# Minibinder design against a formylmethanofuran dehydrogenase subunit E domain

A loop histidine, with a proline and a glutamine following it, was the landmark of this site on the target, a formylmethanofuran dehydrogenase subunit E domain-containing protein from Armatimonadota. Nearby lay two acidic residues and a strand running into the C-terminal tail. Everything said here about structures and binding came from computational prediction, with nothing measured.

Target sequence: MEEKALDWESIRGFHGHLGPWLVIGMKIGWAALEELKARPHFGIEVTAWCPDAPPPSCMVDGLQWSTGATYGKRNIVLKPSDAFRVQVRNKDTGETIVATLHPQTPANVKQWFDTLGDEASSQKVWNTPNDELFTLAPSVP

Starting binder, 63 residues: MSEEDLEDLEEYFERAFKSFRRQLRRAIKRIKDPEEIRKLYRSMFESFQEFILQELLERLERQ

Here is the predicted structure of the unmutated complex.
Amino acid sequence: MEEKALDWESIRGFHGHLGPWLVIGMKIGWAALEELKARPHFGIEVTAWCPDAPPPSCMVDGLQWSTGATYGKRNIVLKPSDAFRVQVRNKDTGETIVATLHPQTPANVKQWFDTLGDEASSQKVWNTPNDELFTLAPSVP
Amino acid sequence: MSEEDLEDLEEYFERAFKSFRRQLRRAIKRIKDPEEIRKLYRSMFESFQEFILQELLERLERQ
């Protein structure tokens, strides 16, 4: 699974614009797949806890893009919450990973969007190391 | 919570702390400014402790 050389135009075509929350979801999804050594598209189940409205809910589109879990395949779900947490389960092994955003990440993302606009803030999130945005941990059953 | 449930939880917590330690090690190797390390550590630990708390609470609700 490779995060380099993003096809920003295809991503924009999928989502309708670029946005930093979209990129948060993409980074979480790829990090989770790598940690779980999971098959994309069919070998995972994704649960996202986040506010049930854009901009933050755009994280779900990012998760779909990176993991291949989709609404139509019924292997991704959004659960409305004030928290920012993503759970990914490897269906082949039963192993589960949880990404938890740092408390300041939503505010940082908003500041980047407000000062840089949608494309540059997306690039900023993409170039920010994961450990500055969220923590990953294996989950209990 | 049964003794078996506690043992399972403790095993997963040890794996979670190992994962946190790996993530912290990578960050410390990258960042040289003590103020940036302090800020990042606080952020990482806060999100991690929220994860641990939620895992514990979910376990308790299954009783």

The binder met the site with two helices. From helix 1, Tyr12 lay on the target's tail, Ser19 and Gln23 hydrogen-bonded to the backbone of target Leu136, and Arg30 paired with target Asp131 and Glu132. From helix 2, Ser43, Met44 and Ser47 surrounded target His102, while Phe48 and Phe51 covered the adjacent strands. Each round applied swaps to the best design so far, called the parent.

Round 1. The call for R15W/R30Y was that predicted binding fell sharply. The binder's Arg15 had only grazed target Pro138, but Arg30 had rested on target Pro129 and formed salt bridges with Asp131 and Glu132. No reliable pose emerged for the variant. Tyrosine cannot supply that positive charge, a plausible cause, although the bulky tryptophan may also have contributed.

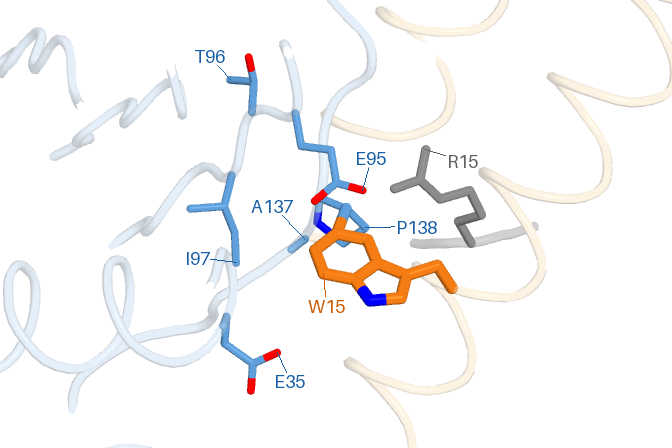
R15W near target Glu95, Ala137 and Pro138, with the old side chain gray, the new one orange and target residues blue. In every panel, a dashed line is a polar contact in that particular model; the text counts only contacts that most of the models share.

Round 2. Put simply, S43A/I52Q made the modelled binder stick less tightly. Its Ala43 kept the packing and backbone hydrogen bond to target His102 but had no hydroxyl for target Gln104. Binder position 52, previously out of contact, now brushed target Ala137, and binder Ser19 lost its bond to the Leu136 backbone. Neither swap could be blamed alone, and both were dropped.

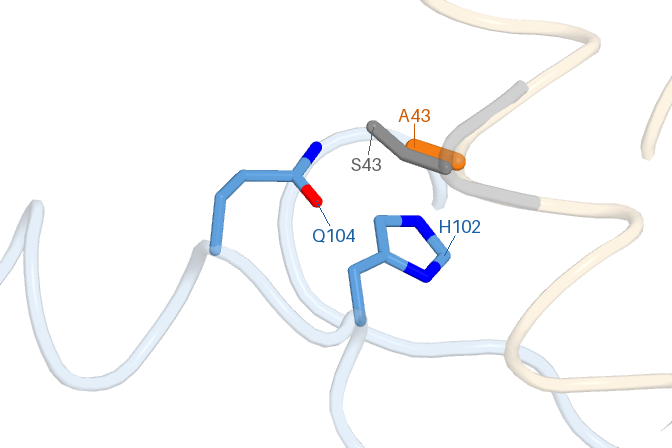
S43A beside target His102 and Gln104.

Round 3. Introducing D8R/E50Q raised predicted binding, and this design became the parent. The binder's Arg8, like the aspartate before it, made no lasting contact, and Gln50 only skimmed target Thr100 and Leu101. Binder Phe20 gained packing on target Thr135, while Ser19 and Met44 each lost a hydrogen bond. These contacts hardly explained the gain; shedding negative charge may have suited a site bearing several acidic residues.

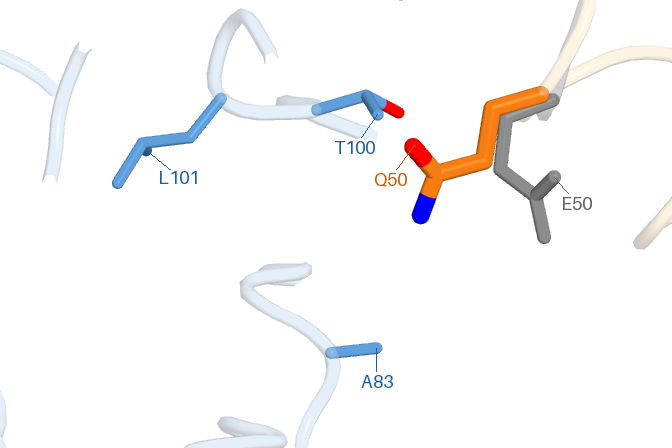
E50Q with target Ala83, Thr100 and Leu101.

Round 4. The model suggested that R30W/M44N severely hindered recognition of the target. In the parent, Arg30 bridged the target's acidic pair and Met44 lay against target His102 and Asp131. The variant could not be placed with confidence. Tryptophan removed the charge and asparagine replaced a long, flexible nonpolar chain with a short polar one, so either could have been responsible.

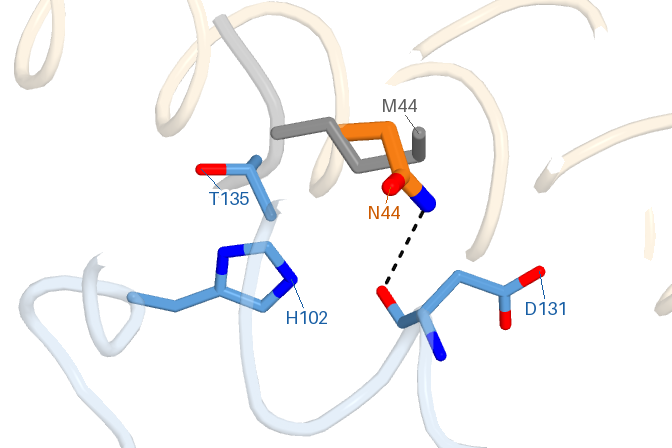
M44N among target His102, Asp131 and Thr135.

Round 5. With Y12A/M44R/Q54G, predicted binding deteriorated greatly relative to the parent. The binder's Tyr12 had covered target Ser139, Val140 and Pro141, Met44 had touched His102 and Asp131, and Gln54 had leaned on Arg85. No dependable pose remained. The swaps removed a ring, put a charge at a packing position and placed glycine in a helix, all plausible costs.

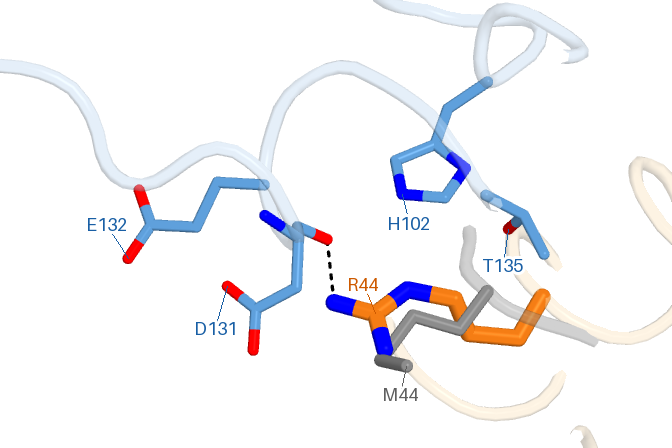
M44R with target His102, Asp131, Glu132 and Thr135.

Round 6. For R30H/F51M, the predicted call was weaker binding. The binder's His30, shorter than arginine and mostly neutral, lost steady contact with the target, though binder Arg26 picked up Asp131. Met51 spread over target Val98 to Thr100 and Thr135 to Ala137, more residues than phenylalanine had reached. Elsewhere, binder Tyr12 shifted toward target Pro138, and Arg15 and Gln54 lost target Glu95 and Arg85, respectively. The wider packing apparently did not offset the losses.

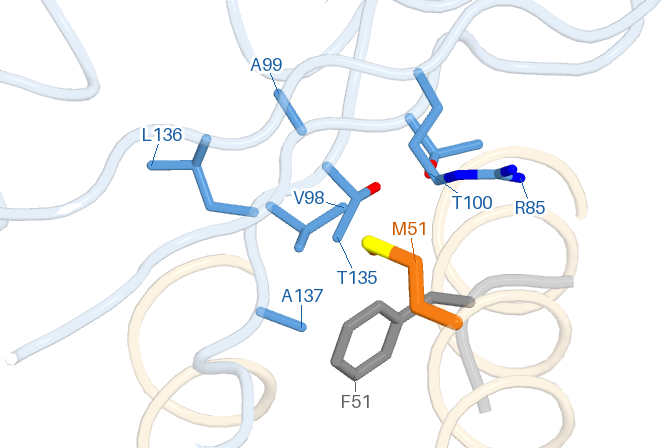
F51M against target Val98, Thr100, Thr135 and Ala137.

Round 7. R22F/S47F was expected to make the binder stick far less tightly. The parent's Arg22 formed a salt bridge with target Glu35, while Ser47 sat against target Thr100 and His102 and hydrogen-bonded to His102 and Thr135. The variant had no trustworthy pose. A phenyl ring probably crowded the serine's niche and could make neither bond, but the lost salt bridge may have mattered too.

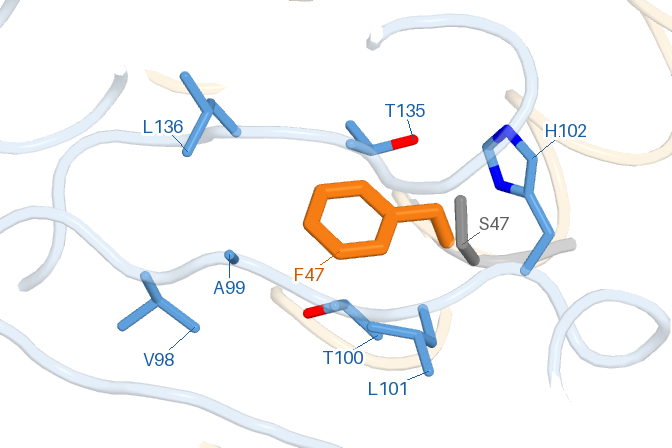
S47F laid onto the parent's pose, with target Thr100, His102 and Thr135.

Round 8. Introducing F20I/F48Y lowered predicted binding steeply. Both binder phenylalanines, one from each helix, had packed on target Thr135, and without them no convincing complex formed in the model. A branched side chain at 20 or an added hydroxyl at 48 might have upset the fit between the helices or against the target.

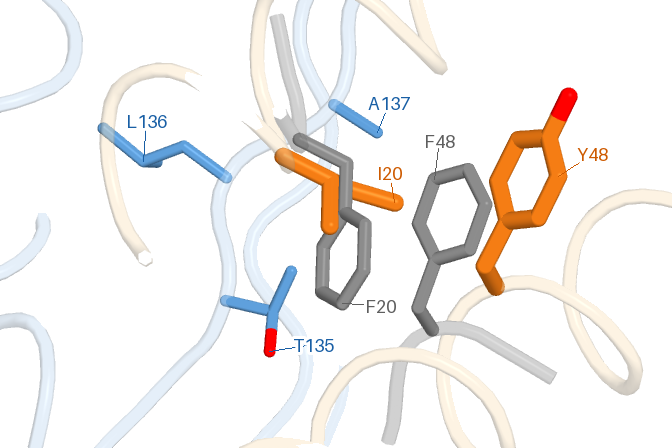
F48Y and F20I near target Thr135, Leu136 and Ala137.

Round 9. In the model, R15K/A16F/R22V badly impaired recognition. The binder's Arg15 and Arg22 had formed salt bridges with target Glu95 and Glu35, and Ala16 had sat against target Pro138. The variant's position was left uncertain. Lysine kept the charge with less reach, valine lost it altogether, and phenylalanine may have been too large beside the proline.

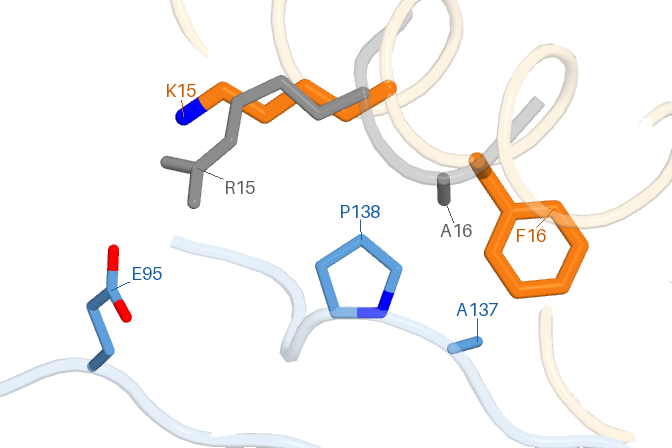
A16F and R15K with target Glu95, Ala137 and Pro138.

Round 10. With Y12T/A27V/S43A, predicted binding improved, and all three swaps were carried forward. The binder's Thr12 kept contact with target Ser139 and hydrogen-bonded to the Val140 backbone. Binder Arg8 and Glu11 now packed on Val140, and Arg8 bonded to the Pro141 backbone, suggesting that the smaller residue let the tail settle closer. Val27 rested on target Asp131, which alanine had scarcely reached. Ala43 again gave up target Gln104, so that bond appeared dispensable, as did packing contacts lost by binder Ala16, Phe20 and Met44.

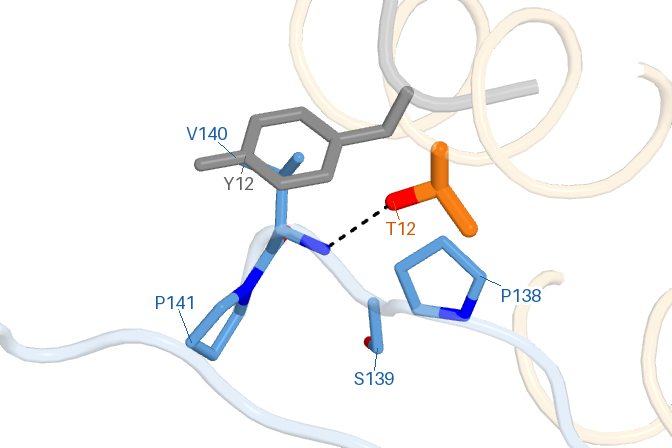
Y12T along target Pro138, Ser139, Val140 and Pro141.

Round 11. The call for A43V/Q54A was that predicted binding went up, giving a new parent. The binder's Val43 lacked the backbone hydrogen bond to target His102 but packed across His102, Pro103 and Gln104. Ala54 largely withdrew from target Arg85, and binder Glu58 lost its salt bridge there. Binder Phe20 regained Thr135, while Gln23 and Phe51 each shed some packing. Broader loop coverage or alanine's helix preference could have helped.

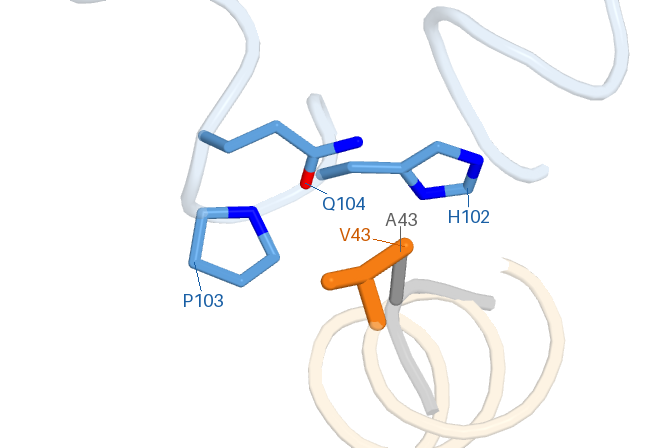
A43V against target His102, Pro103 and Gln104.

Round 12. F20L/P34K/V43A left the modelled binder sticking about as before, so the parent stayed. The binder's Leu20 no longer reached target Thr135, Ala43 packed only on target His102, and position 34 was out of contact either way. Unless the swaps offset one another, neither the ring at 20 nor valine's wider coverage was essential.

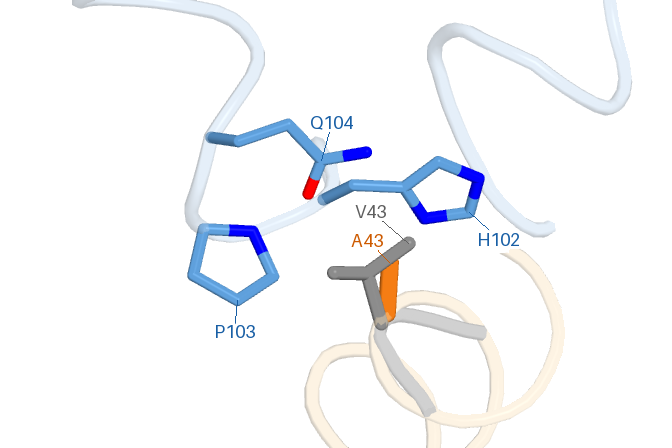
V43A beside target His102, Pro103 and Gln104.

Round 13. Introducing R15N/R26M/F51I cut predicted binding drastically. In the parent, Arg15 paired with target Glu95 and lay on Pro138 and Val140, Arg26 grazed Asp131, and Phe51 covered Val98 and Ala137. The variant found no credible pose. Asparagine lacked arginine's charge and length, and isoleucine lacked the flat ring, making those two swaps the likelier causes.

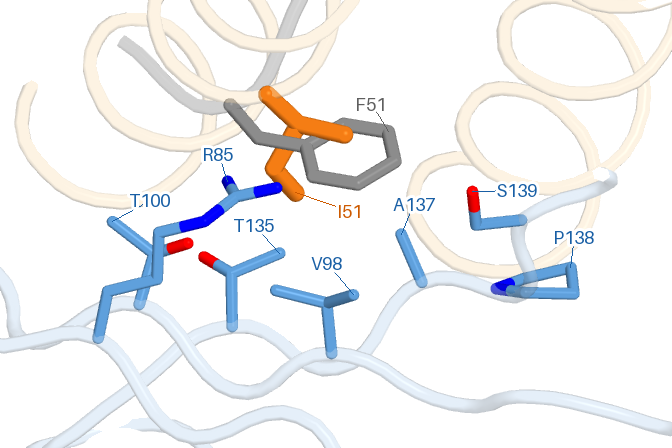
F51I laid onto the parent's pose, with target Val98, Thr135 and Ala137.

Round 14. The model suggested that M1L/P34K hindered recognition, and it was set aside. Neither binder position, at the N-terminus or in helix 2, held a steady target contact before or after. The contacts offered no explanation.

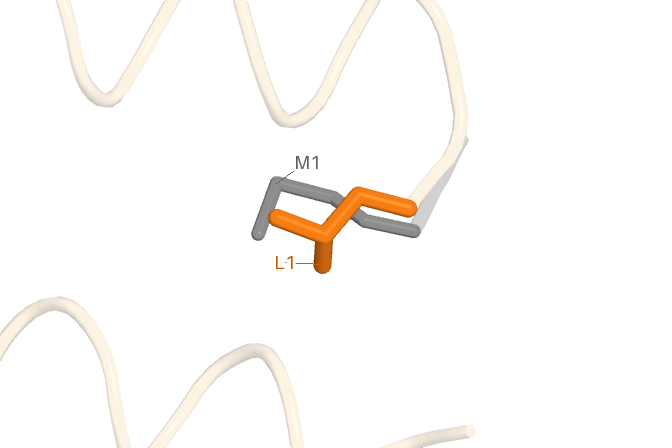
M1L, with no target residue close enough to be drawn.

Round 15. With V43A/I52M, predicted binding persisted essentially unchanged, and the parent was retained. The binder's Ala43 kept target His102 but released Pro103 and Gln104, and Phe20 slipped off target Thr135. Position 52 stayed clear of the target. This second neutral return to alanine cast doubt on crediting valine alone for round 11.

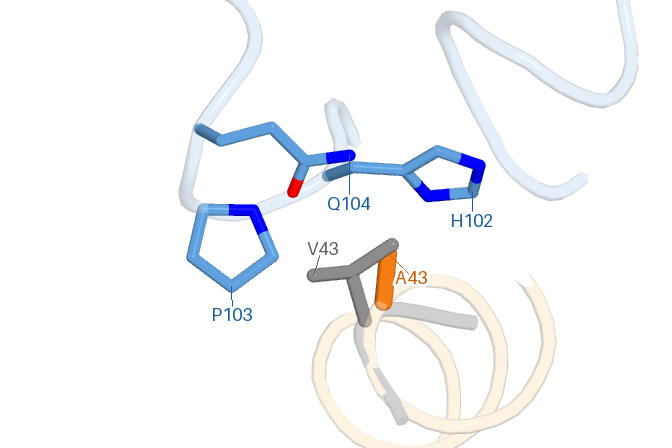
V43A with target His102, Pro103 and Gln104.

Round 16. For R8K/T12V/V43A, the call was a drop in predicted binding. The binder's Lys8 lost arginine's hold on target Val140 and Pro141. Val12 packed on Val140 but, lacking threonine's hydroxyl, made no backbone bond. Binder Glu11 and Phe20 also lost packing, while Gln23 and Phe51 regained some. Ala43 again touched only target His102; since that had been tolerated twice, the loosened tail was the more probable cause.

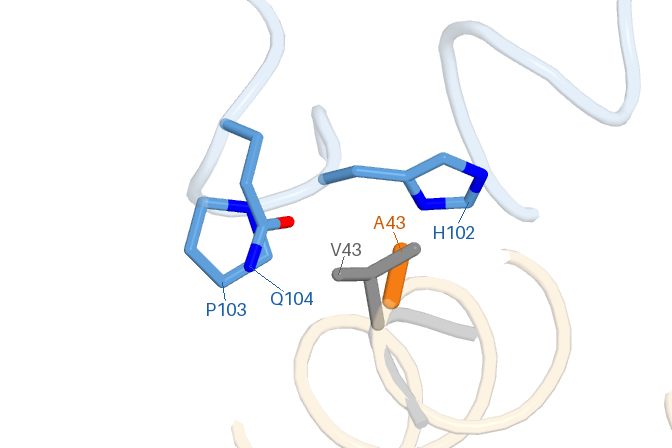
V43A next to target His102, Pro103 and Gln104.

Round 17. Put simply, D5T/F20L made the binder stick much less tightly in the model. Its Asp5 had no steady target contact, Phe20 had packed on target Thr135, and the variant could not be reliably positioned. Leu20 had been tolerated in round 12, so the lost ring alone was a poor explanation; Thr5 or the combination may have unsettled helix 1.

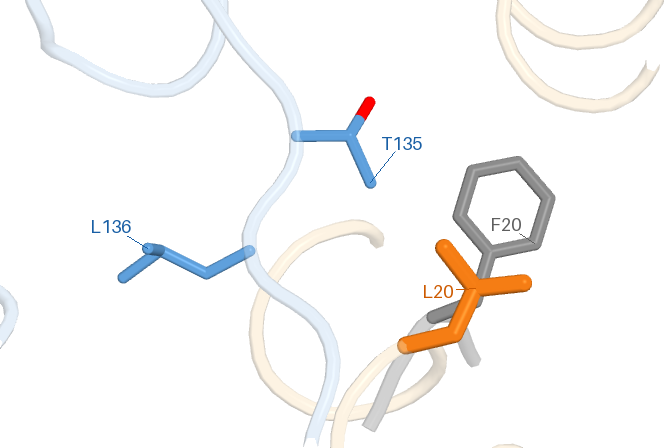
F20L laid onto the parent's pose, near target Thr135 and Leu136.

Round 18. Introducing Q49M/L53K left predicted binding intact, and the parent was kept. Both binder positions lay in helix 2 without steady target contact before or after, which probably let them accept quite different chemistry.

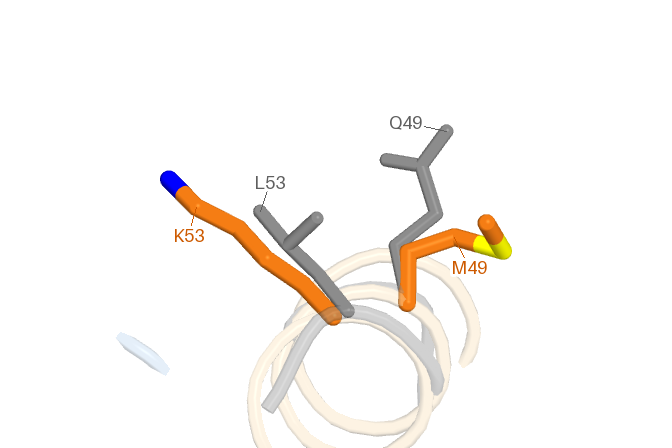
Q49M and L53K, with no target residue near enough to be drawn.

The best design came from round 11 and carried D8R/Y12T/A27V/S43V/E50Q/Q54A relative to the start. Its predicted binding was far better, and its interface was modelled with confidence.

Final binder: MSEEDLERLEETFERAFKSFRRQLRRVIKRIKDPEEIRKLYRVMFESFQQFILAELLERLERQ

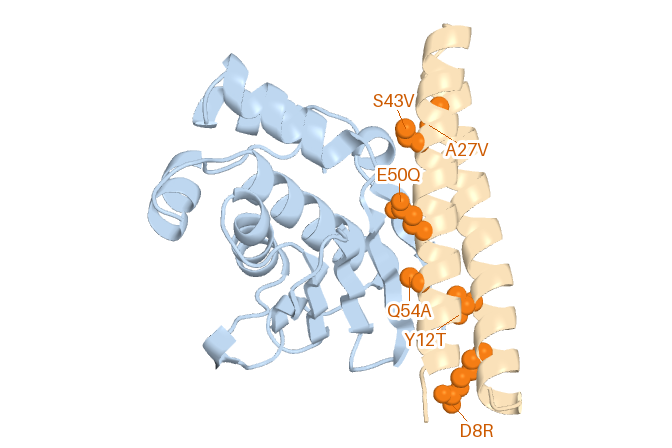
The final complex, with the target pale blue, the binder pale orange and side chains that differ from the start as orange spheres.

Although no swap was tested alone, the predictions favored long, positive side chains opposite the target's acids: binder Arg30 at Asp131 and Glu132, and Arg15 at Glu95. Every variant replacing either fared worse. Along the target's tail they favored binder Arg8 and Thr12, which could hydrogen-bond to the backbone of Pro141 and Val140, with Ser19 and Gln23 doing the same at target Leu136.

Around target His102, the predictions favored a small polar Ser47, a flexible nonpolar Met44, and valine or alanine at binder position 43. On the strands they favored binder Phe48 over Thr135 and Phe51 over Val98 and Ala137, while positions 49 and 53 appeared permissive. The changes to avoid, on this evidence, were bulk at binder positions 16 and 47, polar or charged residues at 44, loss of charge at 15 or 30, and loss of the hydrogen bonds to the tail.